# A nanobody against an ArnR1-like winged helix-turn-helix protein

The starting design was a 121-residue nanobody directed at an ArnR1-like winged helix-turn-helix domain-containing protein from Thermococcaceae. Nothing here was measured: every structure and every effect on binding is a prediction. Numbering is sequential along each chain and follows no antibody scheme.

Target: MRRSKVEIIADILRSTNGTGATKTQIVYRANLNFKLATGYIRYLLKKGYLVEVVENNRRVYKATDKGQAFLREFFTIARELDDILSIENAV

Starting design: QVQLVESGGGLVQAGGSLRLSCAASGFTFSTANMHWYRQAPGKEREWVAAIFAVDDYTHYADSVKGRFTISRDNAKNTVYLQMNSLKPEDTAVYYCNVLDLDNPDWDEQYWGQGTQVTVSA

Predicted complex (target, then binder):
């Protein structure tokens, strides 16, 4: 099943937990390709959900407080929807 | 061409304050995300703060949160770093940096020459 854009954004933000992630790590962790990842990262930087930090001449992306708040809200909604989807899958 | 010029550094006693400025040109300032970095002698360059074009949203490194304030003036194409309650560990060369997200080459790195901040005990 294909993920929604909101699910992809959440997966990207989650992939940066801890010490952050490079674009290559985001591609792998969020199951994307480089072209798609570049577009999402640009969007998340514009919205203030990600910050780019240059460390050891590498570009590391980290979720901002705004991005982490979004992820917490998404996680709450996803758990409620999972209960709904479990009802639909009980055949 | 992107140009970034930092100023306002100097020598200050611990507990003091300084205000850094970064004058910017060669890109659309009002839509760019701006950053401050610092580099102490013998250490790697460390991210300090960001100010986003969207709603002037700010984000800070934990080590400076509550003491430093990043701000911008789009009319003057200038980003500022107000540094309060300075500690000797804040001694570094401070650099500004731009992410020009409207440029197709938005992921190119652009740095200023830096301004020295020295905090004496």
């Amino acid at each position: 099943m294909r993920r929604s854009k909101v699910e992809i954004i959440a997966d990207i933000l989650r992939s940066t937990n801890g010490t952050g992630a490079t674009k290559t790590q985001i591609v792998y962790r969020a199951n994307l390709n480089f072209k798609l990842a570049t577009g999402y990262i640009r969007y998340l930087l514009k919205k203030g959900y990600l910050v780019e930090v240059v460390e050891n001449n590498r570009r590391v992306y980290k979720a901002t407080d705004k991005g982490q708040a979004f992820l917490r809200e998404f996680f709450t909604i996803a758990r409620e929807l999972d209960d709904i989807l479990s009802i639909e899958n009980a055949v | 061409q992107v140009q970034l010029v930092e100023s306002g550094g100097g020598l200050v006693q611990a507990g003091g304050s300084l205000r850094l400025s970064c004058a910017a040109s060669g890109f659309t300032f009002s839509t760019a995300n701006m950053h401050w970095y610092r580099q102490a002698p013998g250490k790697e360059r460390e991210w300090v703060a960001a100010i986003f074009a969207v709603d002037d949203y700010t984000h800070y490194a934990d080590s400076v949160k509550g003491r430093f304030t990043i701000s911008r003036d789009n009319a003057k194409n200038t980003v500022y770093l107000q540094m309060n309650s300075l500690k000797p560990e804040d001694t570094a060369v401070y650099y500004c940096n731009v992410l020009d997200l409207d440029n197709p080459d938005w992921d190119e790195q652009y740095w200023g020459q830096g301004t020295q901040v020295t905090v004496s005990a």

In CDR2, F52 lay across target L45, G48, L50, V51 and T64. Beside it, Y57 rested on target T64 and K66 and hydrogen-bonded to the K66 backbone. CDR1's N33 bonded to the backbone of target L45, while CDR3 reached target R42, L45, K46, E52 and R59. Framework residues Y37, W47 and W111 covered the target's strand at V51, V53 and V54.

## Round 1: F52R and Y57H

Engineered into the starting design, F52R and Y57H were predicted to loosen binding greatly. The variant could not be placed reliably on the target. Arginine put a charge where phenylalanine had covered a largely nonpolar patch, a plausible cause, although the smaller ring at 57 may have contributed.

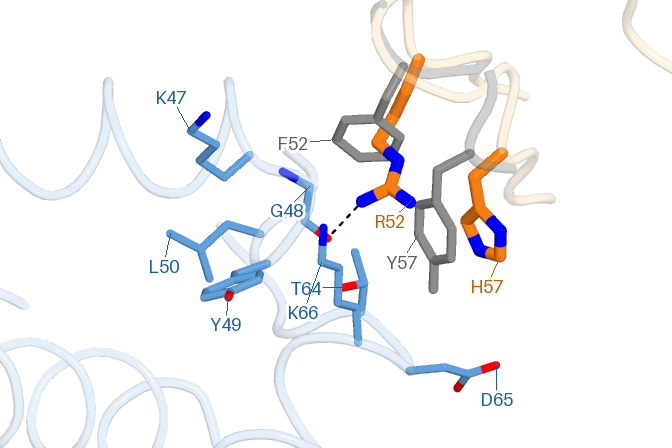
F52R and Y57H near target G48, L50, T64 and K66, with old side chains gray, new ones orange and target residues blue. Throughout, dashed lines are the polar contacts of just the one model drawn; the discussion ignores those that don't recur across predictions.

## Round 2: A50V and D107N

The A50V, D107N variant seemed, in the model, to bind more strongly than the starting design. In CDR2, valine settled against target V51, which alanine had only grazed, while binder H59 lost that contact. In CDR3, N107 kept the backbone hydrogen bond to target R59 but no longer lay against it. Fuller nonpolar contact may explain the gain, though neither substitution was tested alone. Both were carried forward.

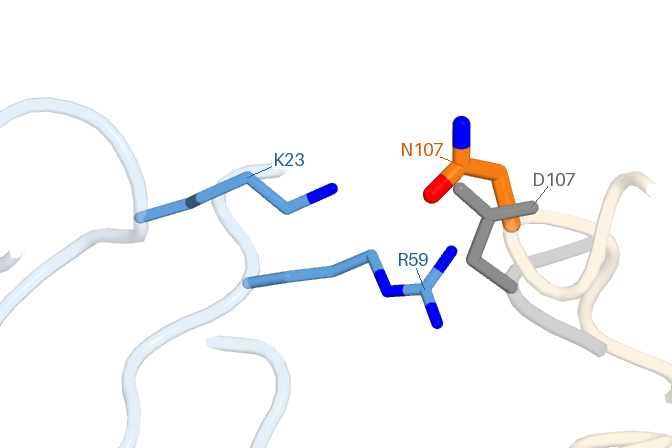
D107N beside target K23 and R59.

## Round 3: F52S and D102F

F52S with D102F was a large predicted regression from the running best. No dependable complex emerged. Serine could hardly cover the patch around target V51 as the ring had, and the second substitution added bulk in CDR3, where aspartate now only brushed target R42 and K46.

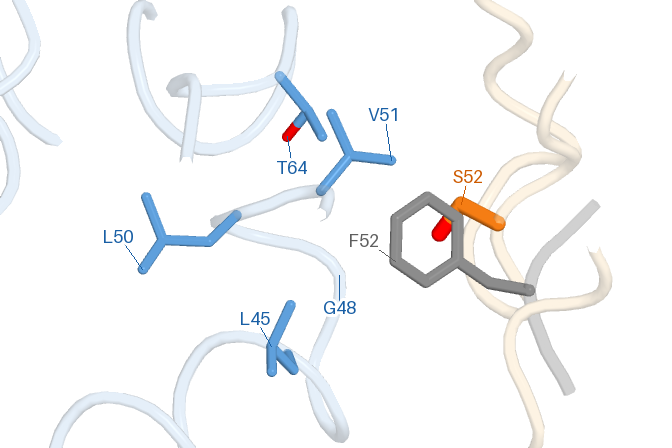
F52S beside target L45, G48, L50, V51 and T64.

## Round 4: L99N and D102S

With L99N and D102S in CDR3, predicted binding went up. Leucine had leaned on target E52, whereas asparagine hydrogen-bonded to it, plausibly a better match for a carboxylate. S102 stayed marginal, just reaching target R42. The pair joined the running best.

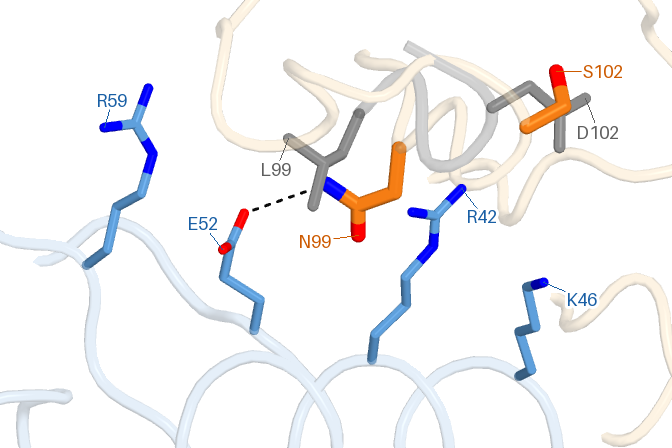
L99N and D102S near target R42, K46, E52 and R59.

## Round 5: Y57H and H59S

Modelling placed Y57H with H59S below the running best. H57 lost tyrosine's hold on target T64 and K66 and only skimmed G48, while S59 gave up histidine's contact with target T64. Both side chains were probably too short, and a new salt bridge from binder D55 to target K66 did not make up the difference.

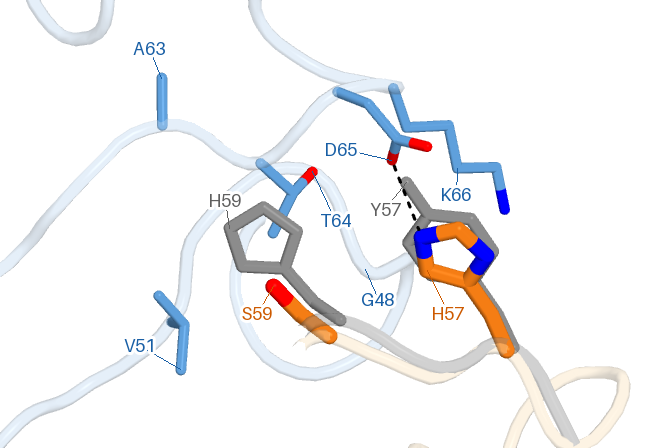
Y57H and H59S near target G48, T64, D65 and K66.

## Round 6: H59Q and N107G

The computed effect of H59Q and N107G on binding was favorable. Glutamine kept the contact with target T64 and extended to D65, hydrogen-bonding to both its backbone and its side chain, as a flexible amide can. G107 preserved the backbone bond to target R59, and binder Y57 gained contact with target G48. The new bonds were the likeliest explanation, though the substitutions were not separated. Both were kept.

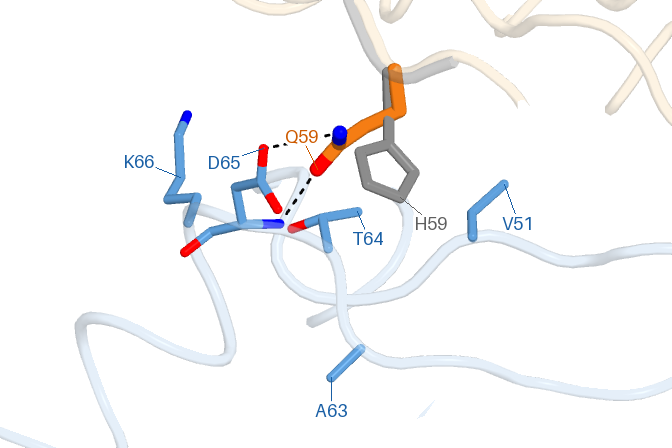
H59Q beside target T64, D65 and K66.

## Round 7: S102G and N103I

Introducing S102G and N103I into CDR3 loosened predicted binding sharply. Position 102 only brushed target R42 before and after, and 103 had no lasting contact, so their own contacts did not explain the result. The binder shifted, however: L101 came off target L45 and K46, and Y57 left target G48. The substitutions may have altered the loop's shape.

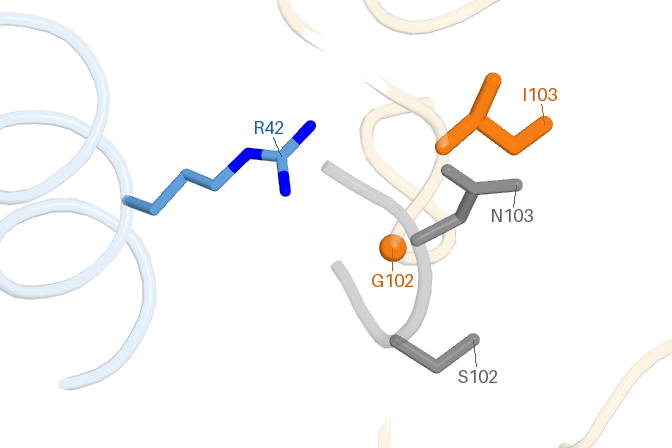
S102G and N103I near target R42.

## Round 8: F52V and Y57K

The F52V, Y57K variant was modelled to bind far less strongly than the running best. Valine only grazed target G48 and V51, and lysine made no lasting contact. Binder N33 also lost its bond to target L45, and W47 left target V51. New hydrogen bonds to target E52 and R42 did not compensate, suggesting that the rings had helped seat the whole interface.

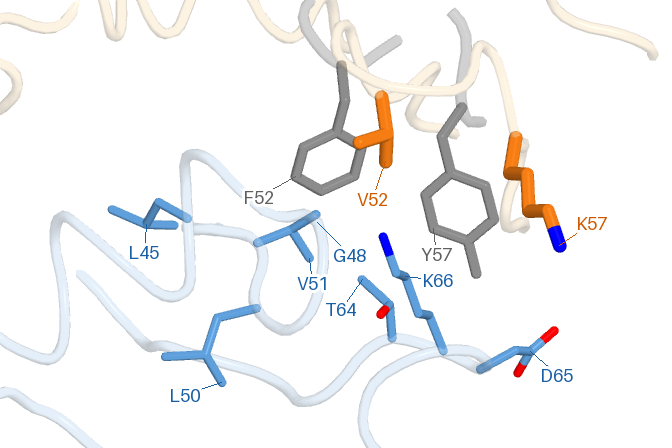
F52V and Y57K near target L45, G48, V51, T64 and K66.

## Round 9: Y57R and P104G

Y57R with P104G was a predicted step back from the running best. Arginine still lay along target K66 but lost G48, T64 and the backbone bond. In CDR3, G104 gained a backbone bond to target R42, yet W106 left target R42 and L45 for K23. Those lost aromatic contacts may have outweighed the gains, which included a salt bridge from binder D55 to target K66.

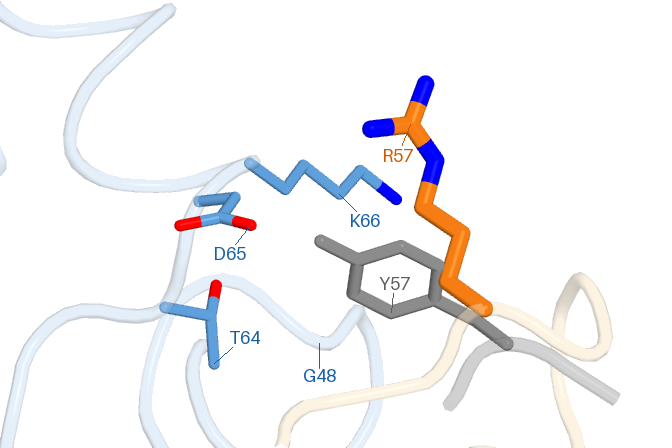
Y57R beside target G48, T64, D65 and K66.

## Round 10: N33S and G107M

When N33S and G107M were made, predicted binding fell steeply. The model found no trustworthy arrangement. Serine may have been too short to reach the backbone of target L45 as asparagine had, or methionine may have crowded the approach to target R59.

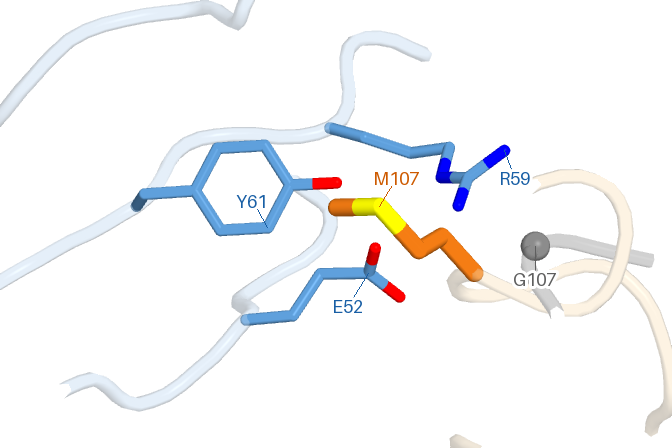
G107M, overlaid on the earlier design's pose, near target E52, R59 and Y61.

## Round 11: F52Q and Y57H

The prediction put F52Q with Y57H far below the running best. Glutamine touched target G48 and bonded to the L50 backbone but gave up L45, V51 and T64. H57 only skimmed target D65, and binder W47 again left target V51. A hydrogen bond was apparently a poor exchange for broad aromatic coverage.

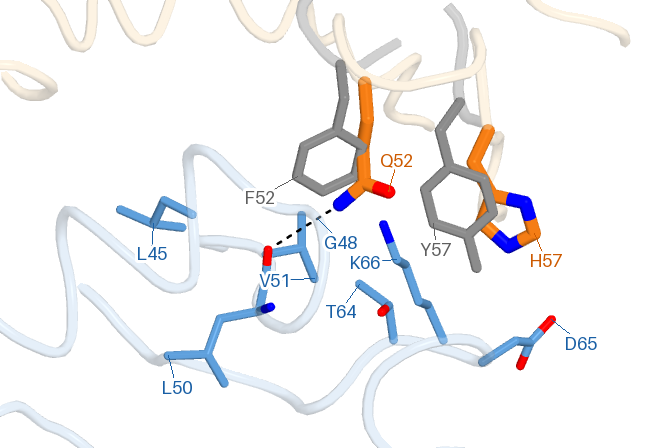
F52Q and Y57H near target G48, L50, V51, T64 and D65.

## Round 12: Y57P and S102P

The modelled effect of Y57P and S102P was strongly unfavorable. No credible binding geometry was found. Proline could not supply tyrosine's bond to target K66, and its constrained backbone may have distorted either loop.

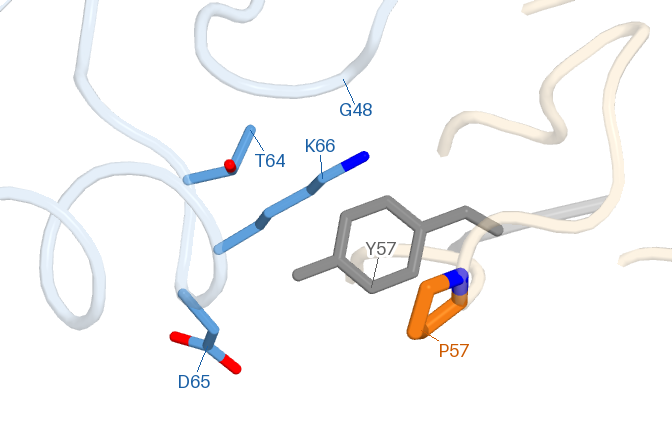
Y57P beside target G48, T64, D65 and K66.

## Round 13: L101Q and G107S

Built into the running best, L101Q and G107S were predicted to weaken binding greatly. Leucine had rested on target L45 and K46, with a backbone bond to R42; glutamine only brushed R42. S107 kept its bond to target R59, but binder W106 lost its contact with target T38 and its bond to E52. The loss of a nonpolar anchor on the target's helix seemed the likelier cause.

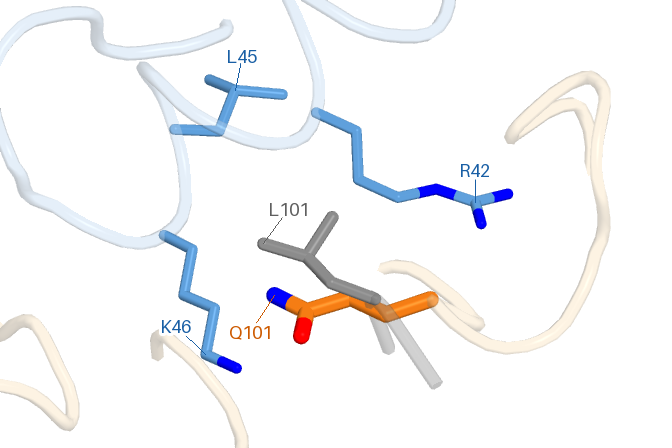
L101Q beside target R42, L45 and K46.

## Round 14: Q59H and N99D

The Q59H, N99D variant appeared in the model to bind far less strongly, and its placement was uncertain. Histidine reversed the substitution that had reached target D65. Aspartate replaced the hydrogen-bond donor facing target E52 with a like charge, which probably repelled it.

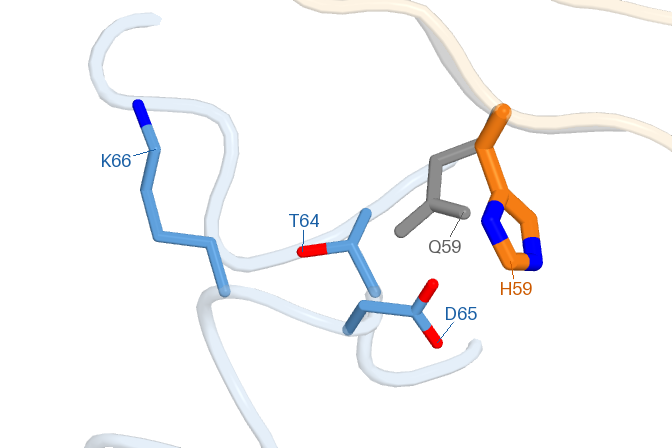
Q59H, overlaid on the earlier design's pose, beside target T64, D65 and K66.

## Round 15: Y57K and S102F

Y57K with S102F was a computed regression from the running best. Lysine again found no stable partner, and F102 only grazed target K46. Binder F52 lost contact with target L50, and Q59 lay less closely against target D65, suggesting that tyrosine had supported its neighbors. The salt bridge from binder D55 to target K66 returned without rescuing the design.

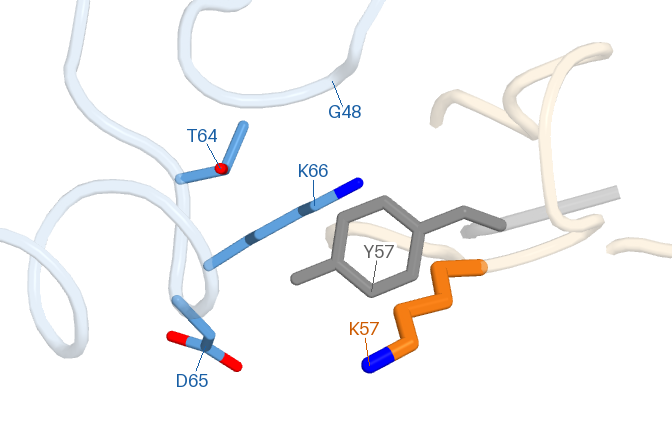
Y57K beside target G48, T64, D65 and K66.

## Round 16: H35A and Q59P

With H35A and Q59P, expected binding dropped a long way. The complex could not be modelled convincingly. CDR1's H35 had only lightly touched target V51 and E52, though it may have had a structural role. Proline removed the amide that bonded to target D65 and may also have bent the binder's backbone.

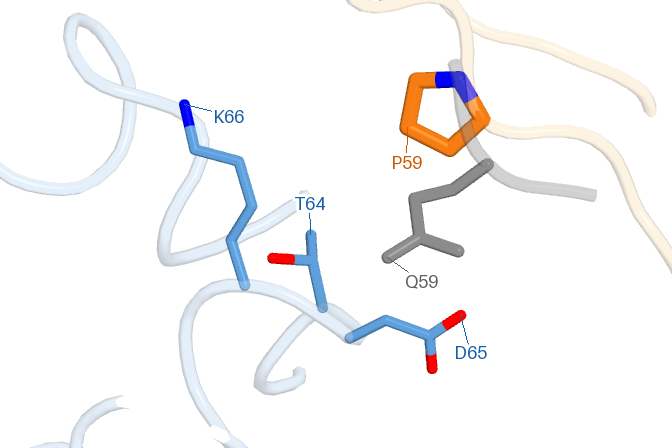
Q59P beside target T64, D65 and K66.

## Round 17: Y57L and S102W

Modelling ranked Y57L with S102W far below the running best. The binder had no well-defined position on the target. Leucine lacked tyrosine's reach and hydroxyl, and tryptophan may have been too bulky near target R42.

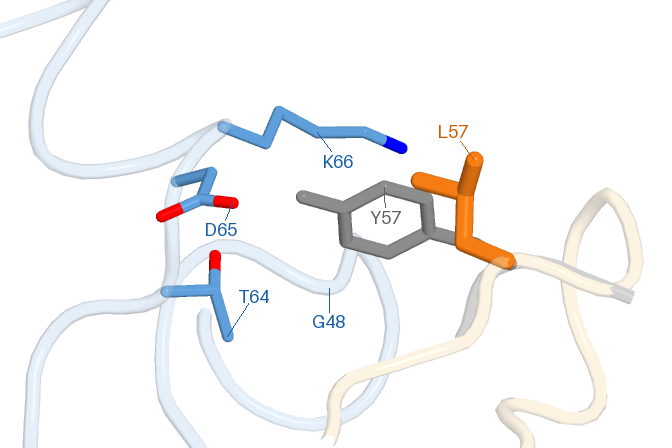
Y57L, overlaid on the earlier design's pose, beside target G48, T64, D65 and K66.

## The final design and what the target favors

The best design came from round 6 and carried A50V, H59Q, L99N, D102S and D107G. It was predicted to bind far better than the start, with a confidently modelled interface.

Final design: QVQLVESGGGLVQAGGSLRLSCAASGFTFSTANMHWYRQAPGKEREWVAVIFAVDDYTQYADSVKGRFTISRDNAKNTVYLQMNSLKPEDTAVYYCNVNDLSNPDWGEQYWGQGTQVTVSA

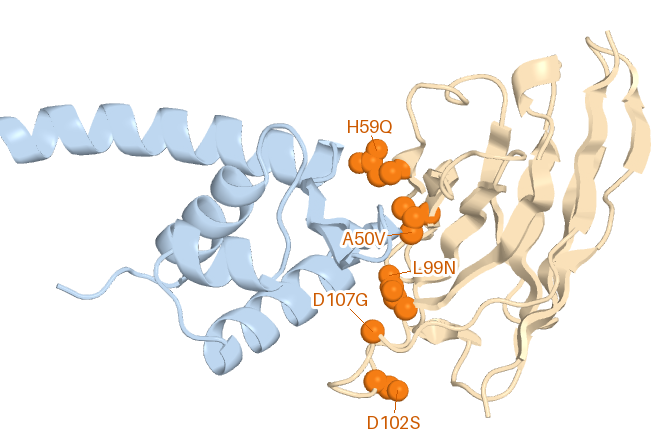
The whole final complex, with the target pale blue, the binder pale orange and side chains that differ from the start as orange spheres.

The predictions favor an aromatic and nonpolar core. Binder F52 covered the patch around target L45 and V51, and Y57 spanned target G48, T64 and K66. V50 and W47 met target V51, Y37 and W111 met target V54, and L101 and W106 lay on the target's helix around R42 and L45.

Around that core, they favor neutral amides: binder Q59 for target D65, N99 for target E52 and N33 for the backbone of target L45. Binder position 107 reached target R59 through its backbone, so glycine sufficed, and a small serine served at 102.

Substitutions always came in pairs, so individual effects remain inferences. Even so, the predictions argue against replacing the binder's rings at 52 and 57, making 101 polar, placing an acid opposite target E52, putting proline at 57, 59 or 102, or remodelling CDR3 at 102 to 104 merely because it touches little.